Editing a minibinder against the enamine deaminase RidA

The target is RidA from Pseudomonadota, a YjgF/YER057c/UK114 family enzyme that clears reactive enamine intermediates. The site consists of a short helical stretch near its N-terminus and loops bearing aromatic and acidic side chains.

Target sequence: MAAQSFHLRPGGEKAFGYAQAVRVGDTLHIAGSLSLDEDFAPLHAGDMGRQIGAAYDAIRRTLAAFGGTLANVVRETIYVTDMDAFIAANDVRMEAYAGWHPATTAVEVRRLAFPECMVEIEVTAVL

Starting binder, 87 residues: SIKMSKEEFRDLFENGSLNKLVDIVMDAGESGNEDLLEIAGEIYAEYAAIYKSGKVPLSPKIRVRIMPLHQVLKFYSRRFPFIRRFL

Folding the sequences together gives this model.
Amino acid sequence: MAAQSFHLRPGGEKAFGYAQAVRVGDTLHIAGSLSLDEDFAPLHAGDMGRQIGAAYDAIRRTLAAFGGTLANVVRETIYVTDMDAFIAANDVRMEAYAGWHPATTAVEVRRLAFPECMVEIEVTAVL
Amino acid sequence: SIKMSKEEFRDLFENGSLNKLVDIVMDAGESGNEDLLEIAGEIYAEYAAIYKSGKVPLSPKIRVRIMPLHQVLKFYSRRFPFIRRFL
């Protein structure tokens, strides 16, 4: 079964040796998405809700490259640096899924790859 | 092979796209463009020292480019050992 890779932000992804997504069969494995612009610069420092929105924008763009939407997400792992801030902004996440409920785990971590980033969202989708 | 002055590379590092920065340095590594690898190493070392000092704040855009440049240079340092003096 051949794997297809996809780069959303090729420069940073290649520099760190990863792809935004890899498709194997009907399963799309999406790397953790952060609140970053196209040049890996952090967006929305200090604003959990806007960072959640930016992470889902990156995920939507990734899914769209394979003809999918957030409704295809079956597994989700969310890494946060501030769980209280995440819970307070979870409505942004719930709005993004528009009534769909993927299998979700959320955990607090000491830090993410960029100190300004408060949330990283990793999903698996079935297309 | 691409010829680029140190000042042209600095401008790319500070103001260009990360995609172009990474592509140019990776192309230099793949083609054996040691002059460009040395320039990239010098610019990396300059900004890494500023960042490490903690005395002068770097804009988020410049700061986040330091580590991608380091990763690419470190990868090619196996083939071009002279790069290691900048890392």

Binder helices 2 and 4 meet Gly11, Ala15 and Phe16 in the target's helical stretch, along with its loop residues Asp39 to Pro42, Phe114 and Glu116. All structures and binding outcomes here are computer predictions, not measurements. Each design makes one edit to the template, meaning the best design so far.

1. Binder Gln71, in helix 4, rests against target Phe16. Does Gln71Met strengthen, weaken or preserve binding? Prediction: Preserves it, by this estimate. Methionine touches target Ala15 as well as Phe16, and binder Asp23 gains a salt bridge to target Lys14. The added contacts bring no clear benefit, so the template stays.

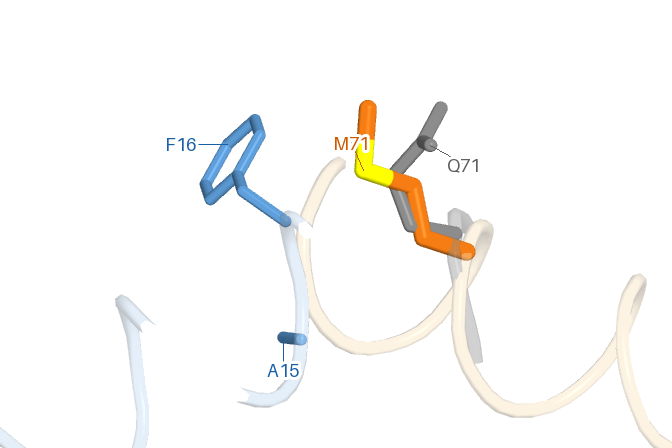
Gln71Met beside target Ala15 and Phe16, with the old side chain gray, the new one orange and target residues blue. These views use one predicted model apiece and draw its polar contacts as dashes; a bond that most other predictions lack is treated as absent in the text.

2. Binder Pro60, in helix 4, has no consistent contact with the target. Does Pro60Ser reduce affinity? Prediction: No, affinity seems steady. Serine makes no lasting contact either, which probably explains the indifference, and proline stays.

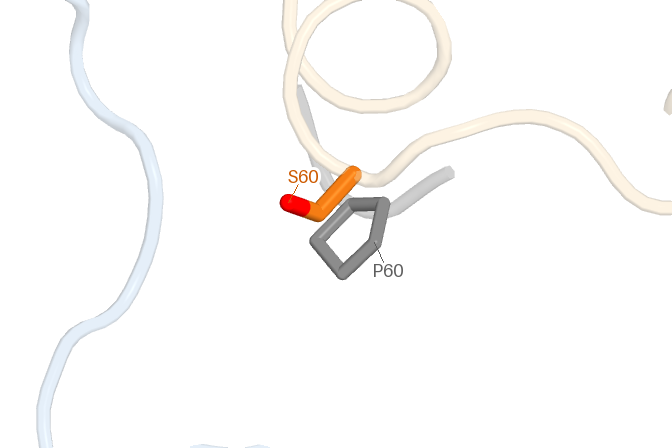
Pro60Ser, with no target residue near enough to be drawn.

3. Binder Leu18, in helix 2, nestles against target Gly11, Asp39 and Phe40, and its backbone hydrogen-bonds to Asp39. Would Leu18Arg tighten or loosen the grip? Prediction: Loosen it greatly. The binder can no longer be placed reliably. Although an aspartate is nearby, this spot probably needs nonpolar packing that a charged guanidinium group cannot supply.

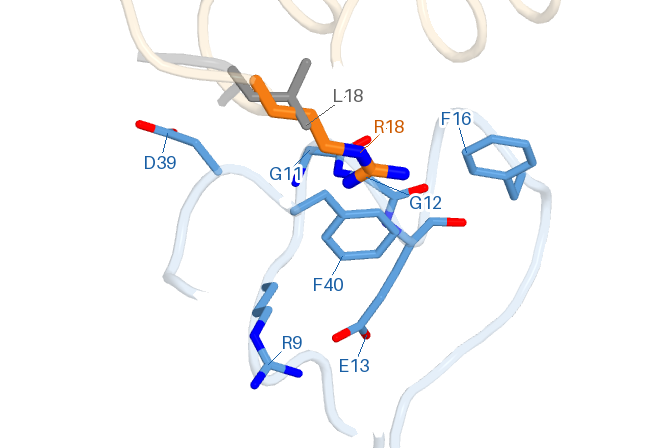
Leu18Arg laid onto the template's pose, among target residues including Gly11, Phe16, Asp39 and Phe40.

4. Binder Val22, in helix 2, touches target Gly11 and Ala15. Should Val22Asp be considered a downgrade from the template? Prediction: Yes, a severe downgrade. No trustworthy bound arrangement emerges. A carboxylate pressed against glycine and alanine would likely shed its water without gaining a compensating partner.

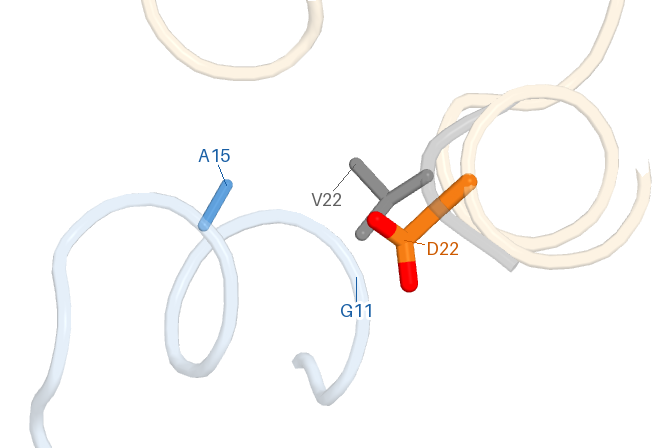
Val22Asp beside target Gly11 and Ala15.

5. Binder Val22 still sits against target Gly11 and Ala15. What is the best estimate of how Val22His affects binding? Prediction: It weakens binding. The binder's placement is again uncertain. The larger, polar ring may fit poorly so close to the target helix.

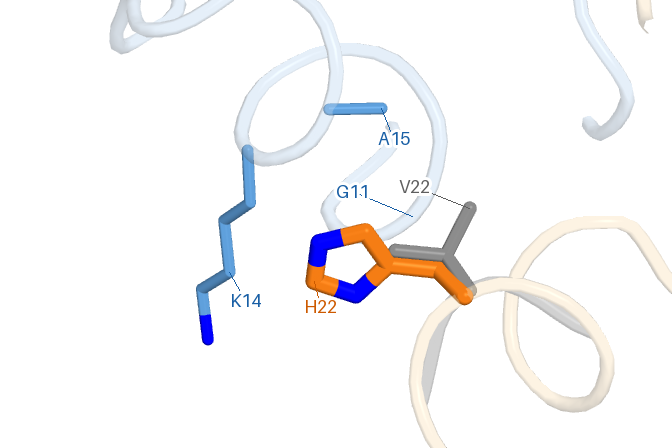
Val22His beside target Gly11, Lys14 and Ala15.

6. Binder Phe75, in helix 4, makes no stable target contact. Does Phe75Arg reduce affinity? Prediction: No, affinity seems to increase. Arginine hydrogen-bonds to the backbone of target Lys14 and Ala15. Carbonyls near the end of a helix often lack partners, and a long hydrogen-bond donor plausibly satisfies them here. Arg75 joins the template.

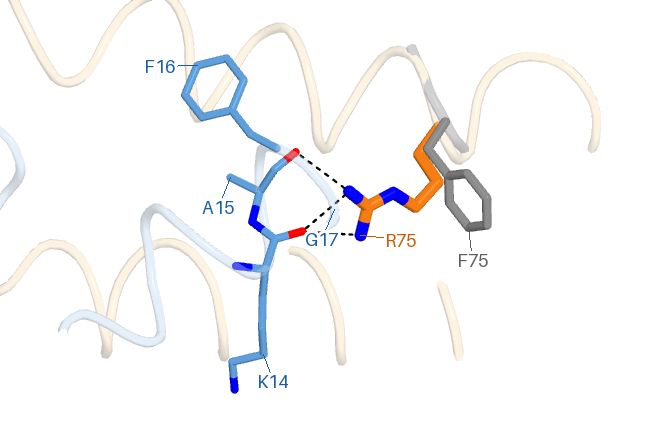
Phe75Arg beside target Lys14, Ala15, Phe16 and Gly17.

7. Binder Asn19, in helix 2, hydrogen-bonds to the backbone of target Gly11. Would Asn19Asp tighten or loosen the grip? Prediction: Neither, likely. Aspartate retains the bond and also touches target Pro10. Its similar shape apparently lets it do the same job, and the template keeps asparagine.

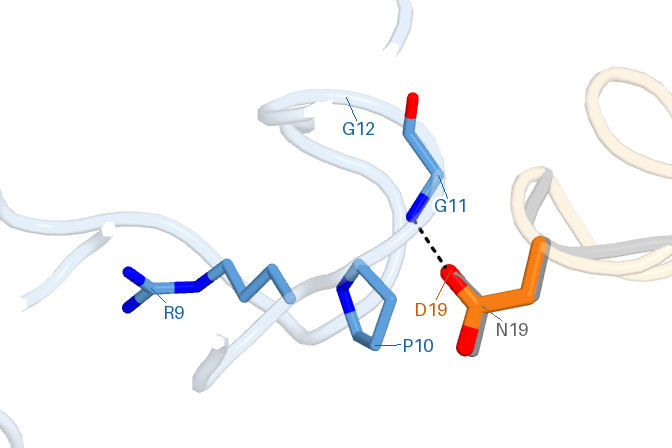
Asn19Asp beside target Arg9, Pro10, Gly11 and Gly12.

8. Binder Asn19 thus keeps its bond to target Gly11. Is Asn19Phe a downgrade? Prediction: Yes, a downgrade. The ring lies against target Pro10 and Gly11, but the hydrogen bond is gone. Together with the tolerated aspartate, this suggests that the bond is worth more than added packing.

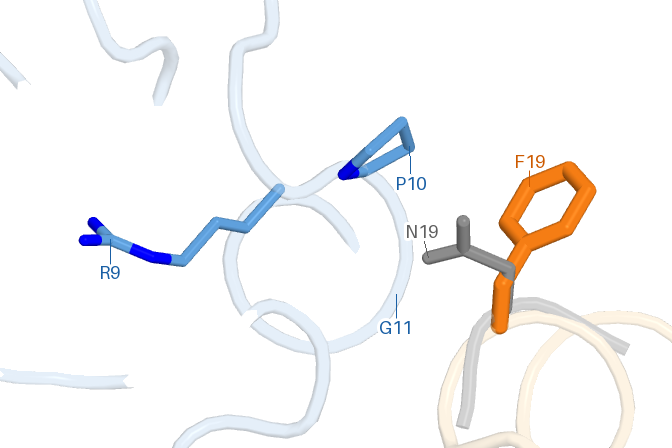
Asn19Phe beside target Arg9, Pro10 and Gly11.

9. Binder Arg75 bonds to the backbone of target Lys14 and Ala15. Does Arg75Ser strengthen, weaken or preserve binding? Prediction: Weakens it, by this estimate. Serine holds no steady contact, presumably being too short to reach. Binder Met26 now leans on target Lys14, without making up the loss.

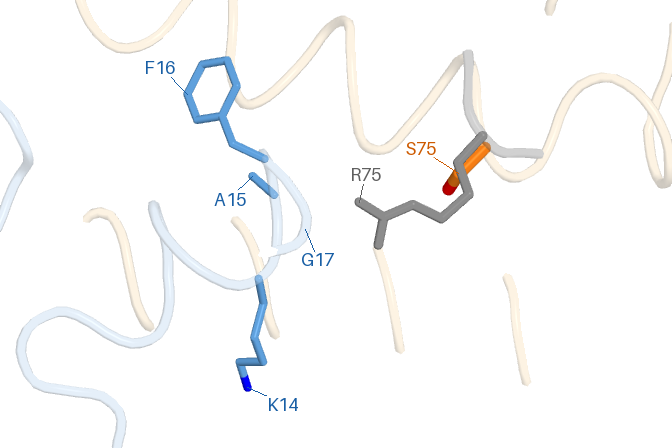
Arg75Ser beside target Lys14, Ala15, Phe16 and Gly17.

10. Binder Gln71 still touches target Phe16. With Arg75 now present, does Gln71Met reduce affinity? Prediction: No, affinity seems unchanged. This time methionine contacts only target Phe16. Either side chain appears able to cover the ring, and glutamine stays.

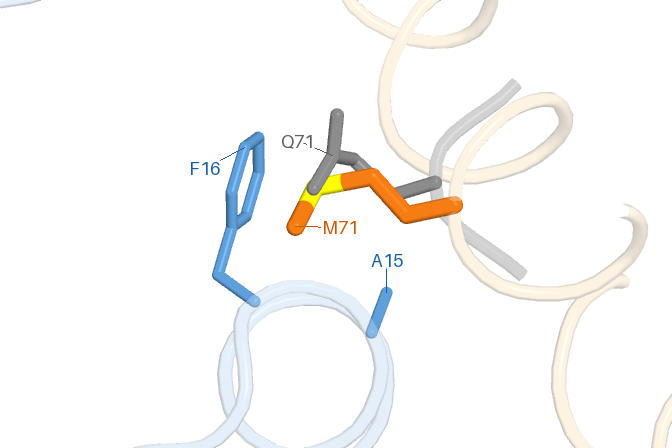
Gln71Met beside target Ala15 and Phe16.

11. Binder Arg75 reaches the target backbone at Lys14 and Ala15. Would Arg75Tyr tighten or loosen the grip? Prediction: Loosen it. Tyrosine finds no lasting contact, like phenylalanine and serine before it. Neither bulk nor a hydroxyl seems to replace arginine's flexible reach and multiple donors.

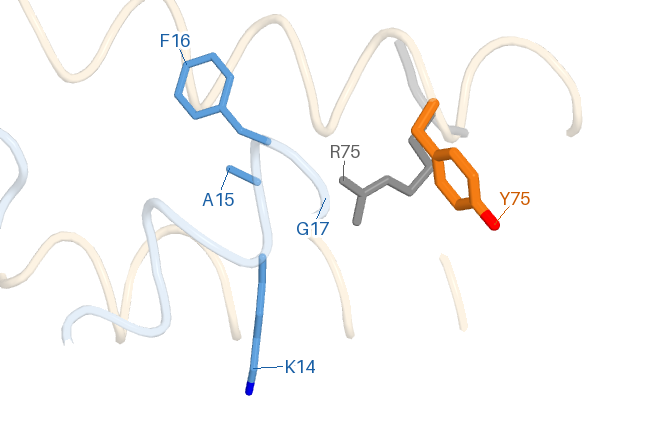
Arg75Tyr beside target Lys14, Ala15, Phe16 and Gly17.

12. Binder Leu18 contacts target Gly11, Asp39 and Phe40. Should Leu18Met count as a downgrade? Prediction: No, an upgrade. Methionine keeps the packing against Gly11 and Asp39 and the backbone bond to Asp39. It loses Phe40, however, and binder Val64 loses target Ala41, so the contacts do not explain the gain. A flexible nonpolar chain may simply fit more comfortably. Met18 is carried forward.

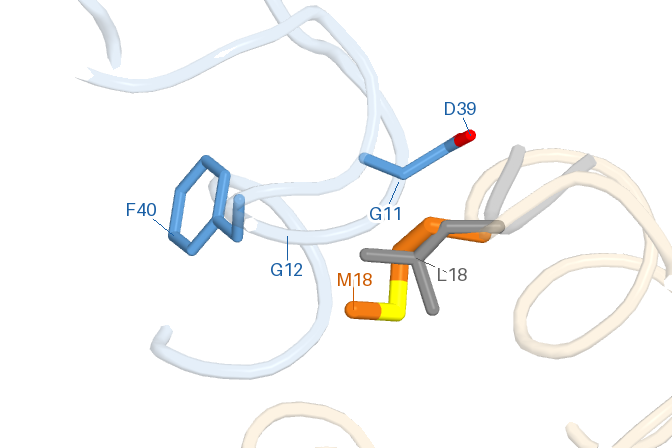
Leu18Met beside target Gly11, Gly12, Asp39 and Phe40.

13. Binder Val22 spans target Gly11 and Ala15. Is Val22Ala expected to strengthen, weaken or preserve binding? Prediction: Weaken it. Alanine reaches only Gly11. Taken with aspartate and histidine, this points to a need for a nonpolar side chain of roughly valine's size.

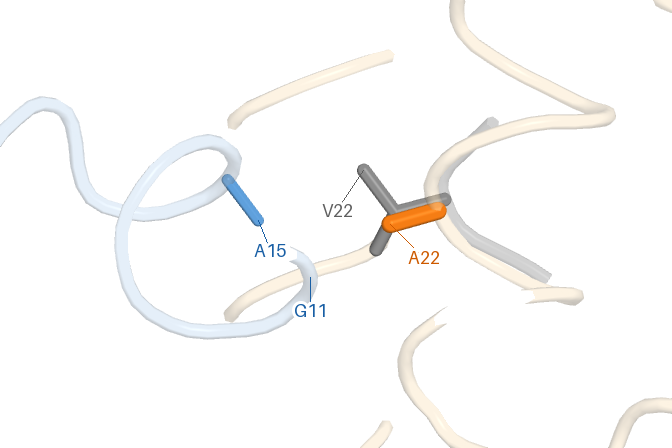
Val22Ala beside target Gly11 and Ala15.

14. Binder Arg63, in helix 4, lies against target Pro115 in this template and forms a salt bridge with Glu116. Does Arg63Trp reduce affinity? Prediction: Yes, affinity seems to decrease. Tryptophan touches Glu116 but gives up the salt bridge and the Pro115 contact. Those losses probably outweigh binder Val64 regaining target Ala41.

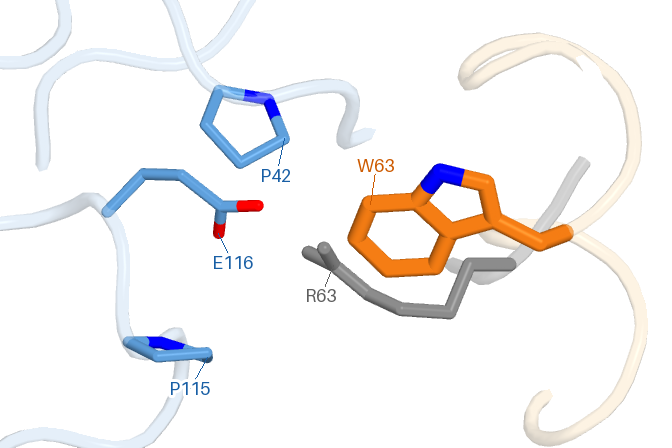
Arg63Trp beside target Pro42, Pro115 and Glu116.

15. Binder Ser17, in the loop before helix 2, only grazes target Asp39. Would Ser17Asn tighten or loosen the grip? Prediction: Loosen it. Asparagine also grazes Asp39, and binder Val64 picks up target Ala41, so the contacts leave the decline unexplained. Serine may better support the start of the helix.

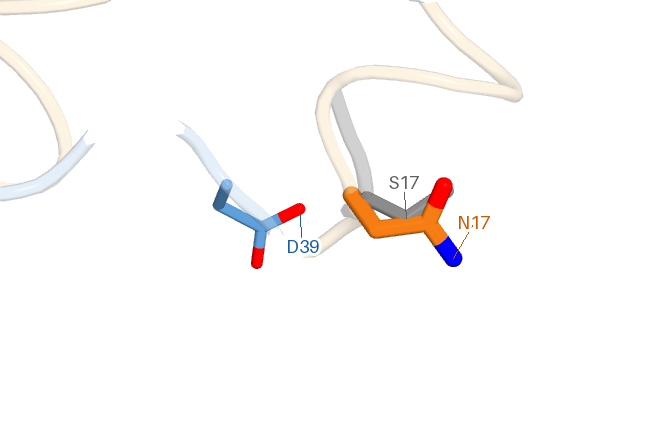
Ser17Asn beside target Asp39.

16. Binder Asp23, in helix 2, makes only glancing contact with target Lys14. Is Asp23Asn a step down from the template? Prediction: No, essentially a lateral move. Asparagine is just as peripheral, while binder Asn19 adds packing against target Gly11. The negative charge appears dispensable, and the template is unchanged.

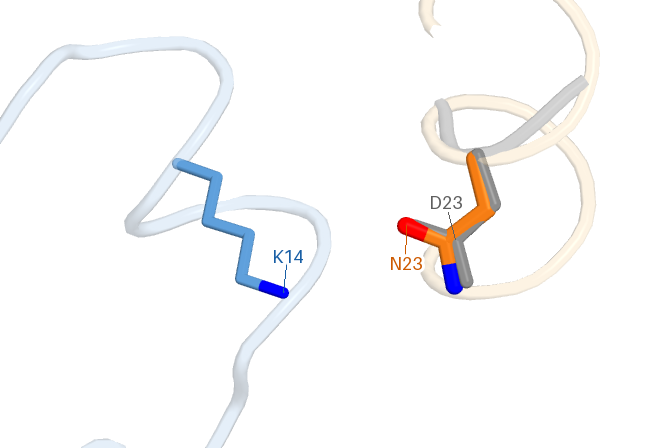
Asp23Asn beside target Lys14.

17. Binder Pro68, in helix 4, sits against target Phe16. Does Pro68Val strengthen, weaken or preserve binding? Prediction: Strengthens it, by this estimate. Valine covers both Ala15 and Phe16 of the target. Binder Pro60 now meets target Pro42 and Glu116, and binder Met67 reaches target Phe114. Replacing proline restores a backbone amide hydrogen, which may let the helix settle more fully onto the site. Val68 enters the template.

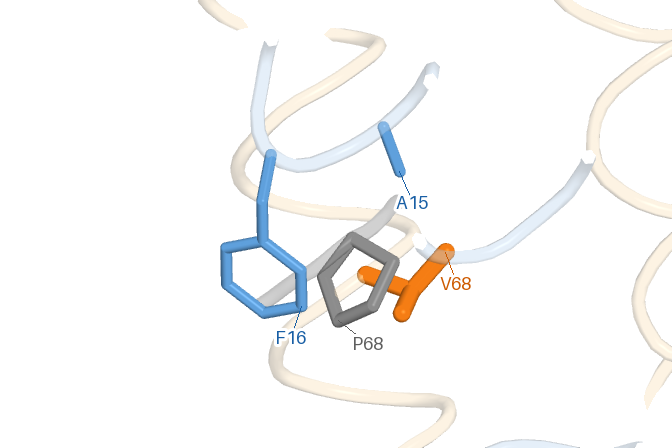
Pro68Val beside target Ala15 and Phe16.

18. Binder Met26, in helix 2, lies along target Lys14 in this template. Does Met26Lys reduce affinity? Prediction: Yes, affinity seems to fall. The new lysine hardly reaches Lys14. Like charges probably repel where methionine could rest on the target side chain's hydrocarbon stem.

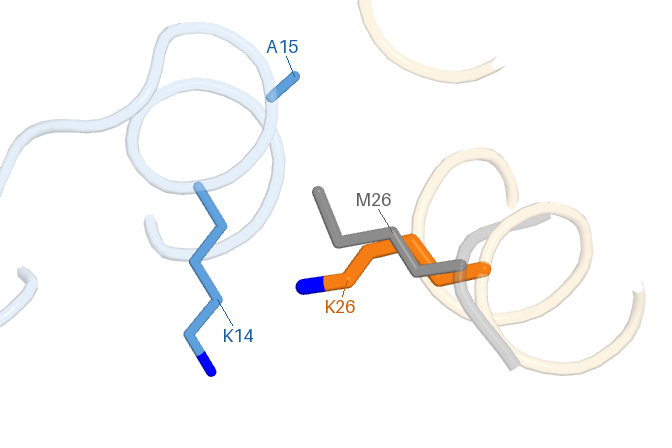
Met26Lys beside target Lys14 and Ala15.

The best design overall is design 17, which carries Phe75Arg, Leu18Met and Pro68Val. It is predicted to bind far better than the starting binder, and its interface is modelled with confidence.

Final sequence: SIKMSKEEFRDLFENGSMNKLVDIVMDAGESGNEDLLEIAGEIYAEYAAIYKSGKVPLSPKIRVRIMVLHQVLKRYSRRFPFIRRFL

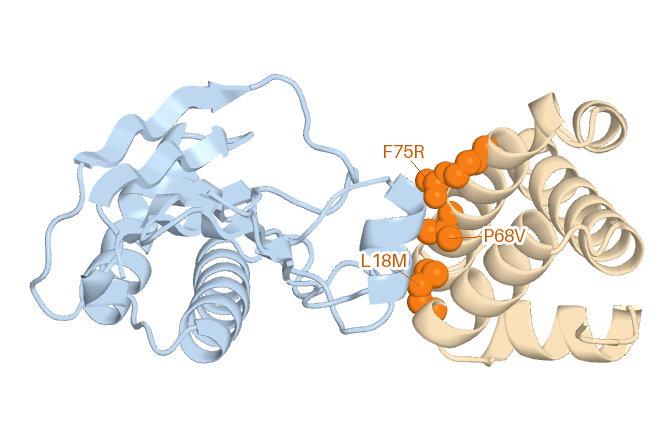
The final complex, with the target pale blue, the binder pale orange and the edited side chains Met18, Val68 and Arg75 as orange spheres.

What does this target want from a binder? The predictions favor nonpolar packing around its short helix, supported by hydrogen bonds to its backbone. On binder helix 2, that means methionine at 18 against target Gly11 and Asp39, valine at 22 against Gly11, and methionine at 26 along Lys14. Binder position 19 does best with a small hydrogen-bonding side chain, either asparagine or aspartate.

On binder helix 4, the predictions favor valine over proline at 68, arginine at 75 for the target backbone at Lys14 and Ala15, and arginine at 63 opposite target Glu116. Binder Val64, Met67 and Val72 add nonpolar contacts, and Arg65 pairs with target Asp39, though no edit tests these four. Binder positions 23, 60 and 71 tolerate the edits tried, all made before Val68 is in place.

The predictions disfavor arginine at binder position 18, aspartate at 22 and lysine at 26, each a charge in a packing position, with the first two especially costly. They also argue against alanine or histidine at 22, asparagine at 17, serine at 75, and trading the polar bonds at 19, 63 or 75 for aromatic bulk.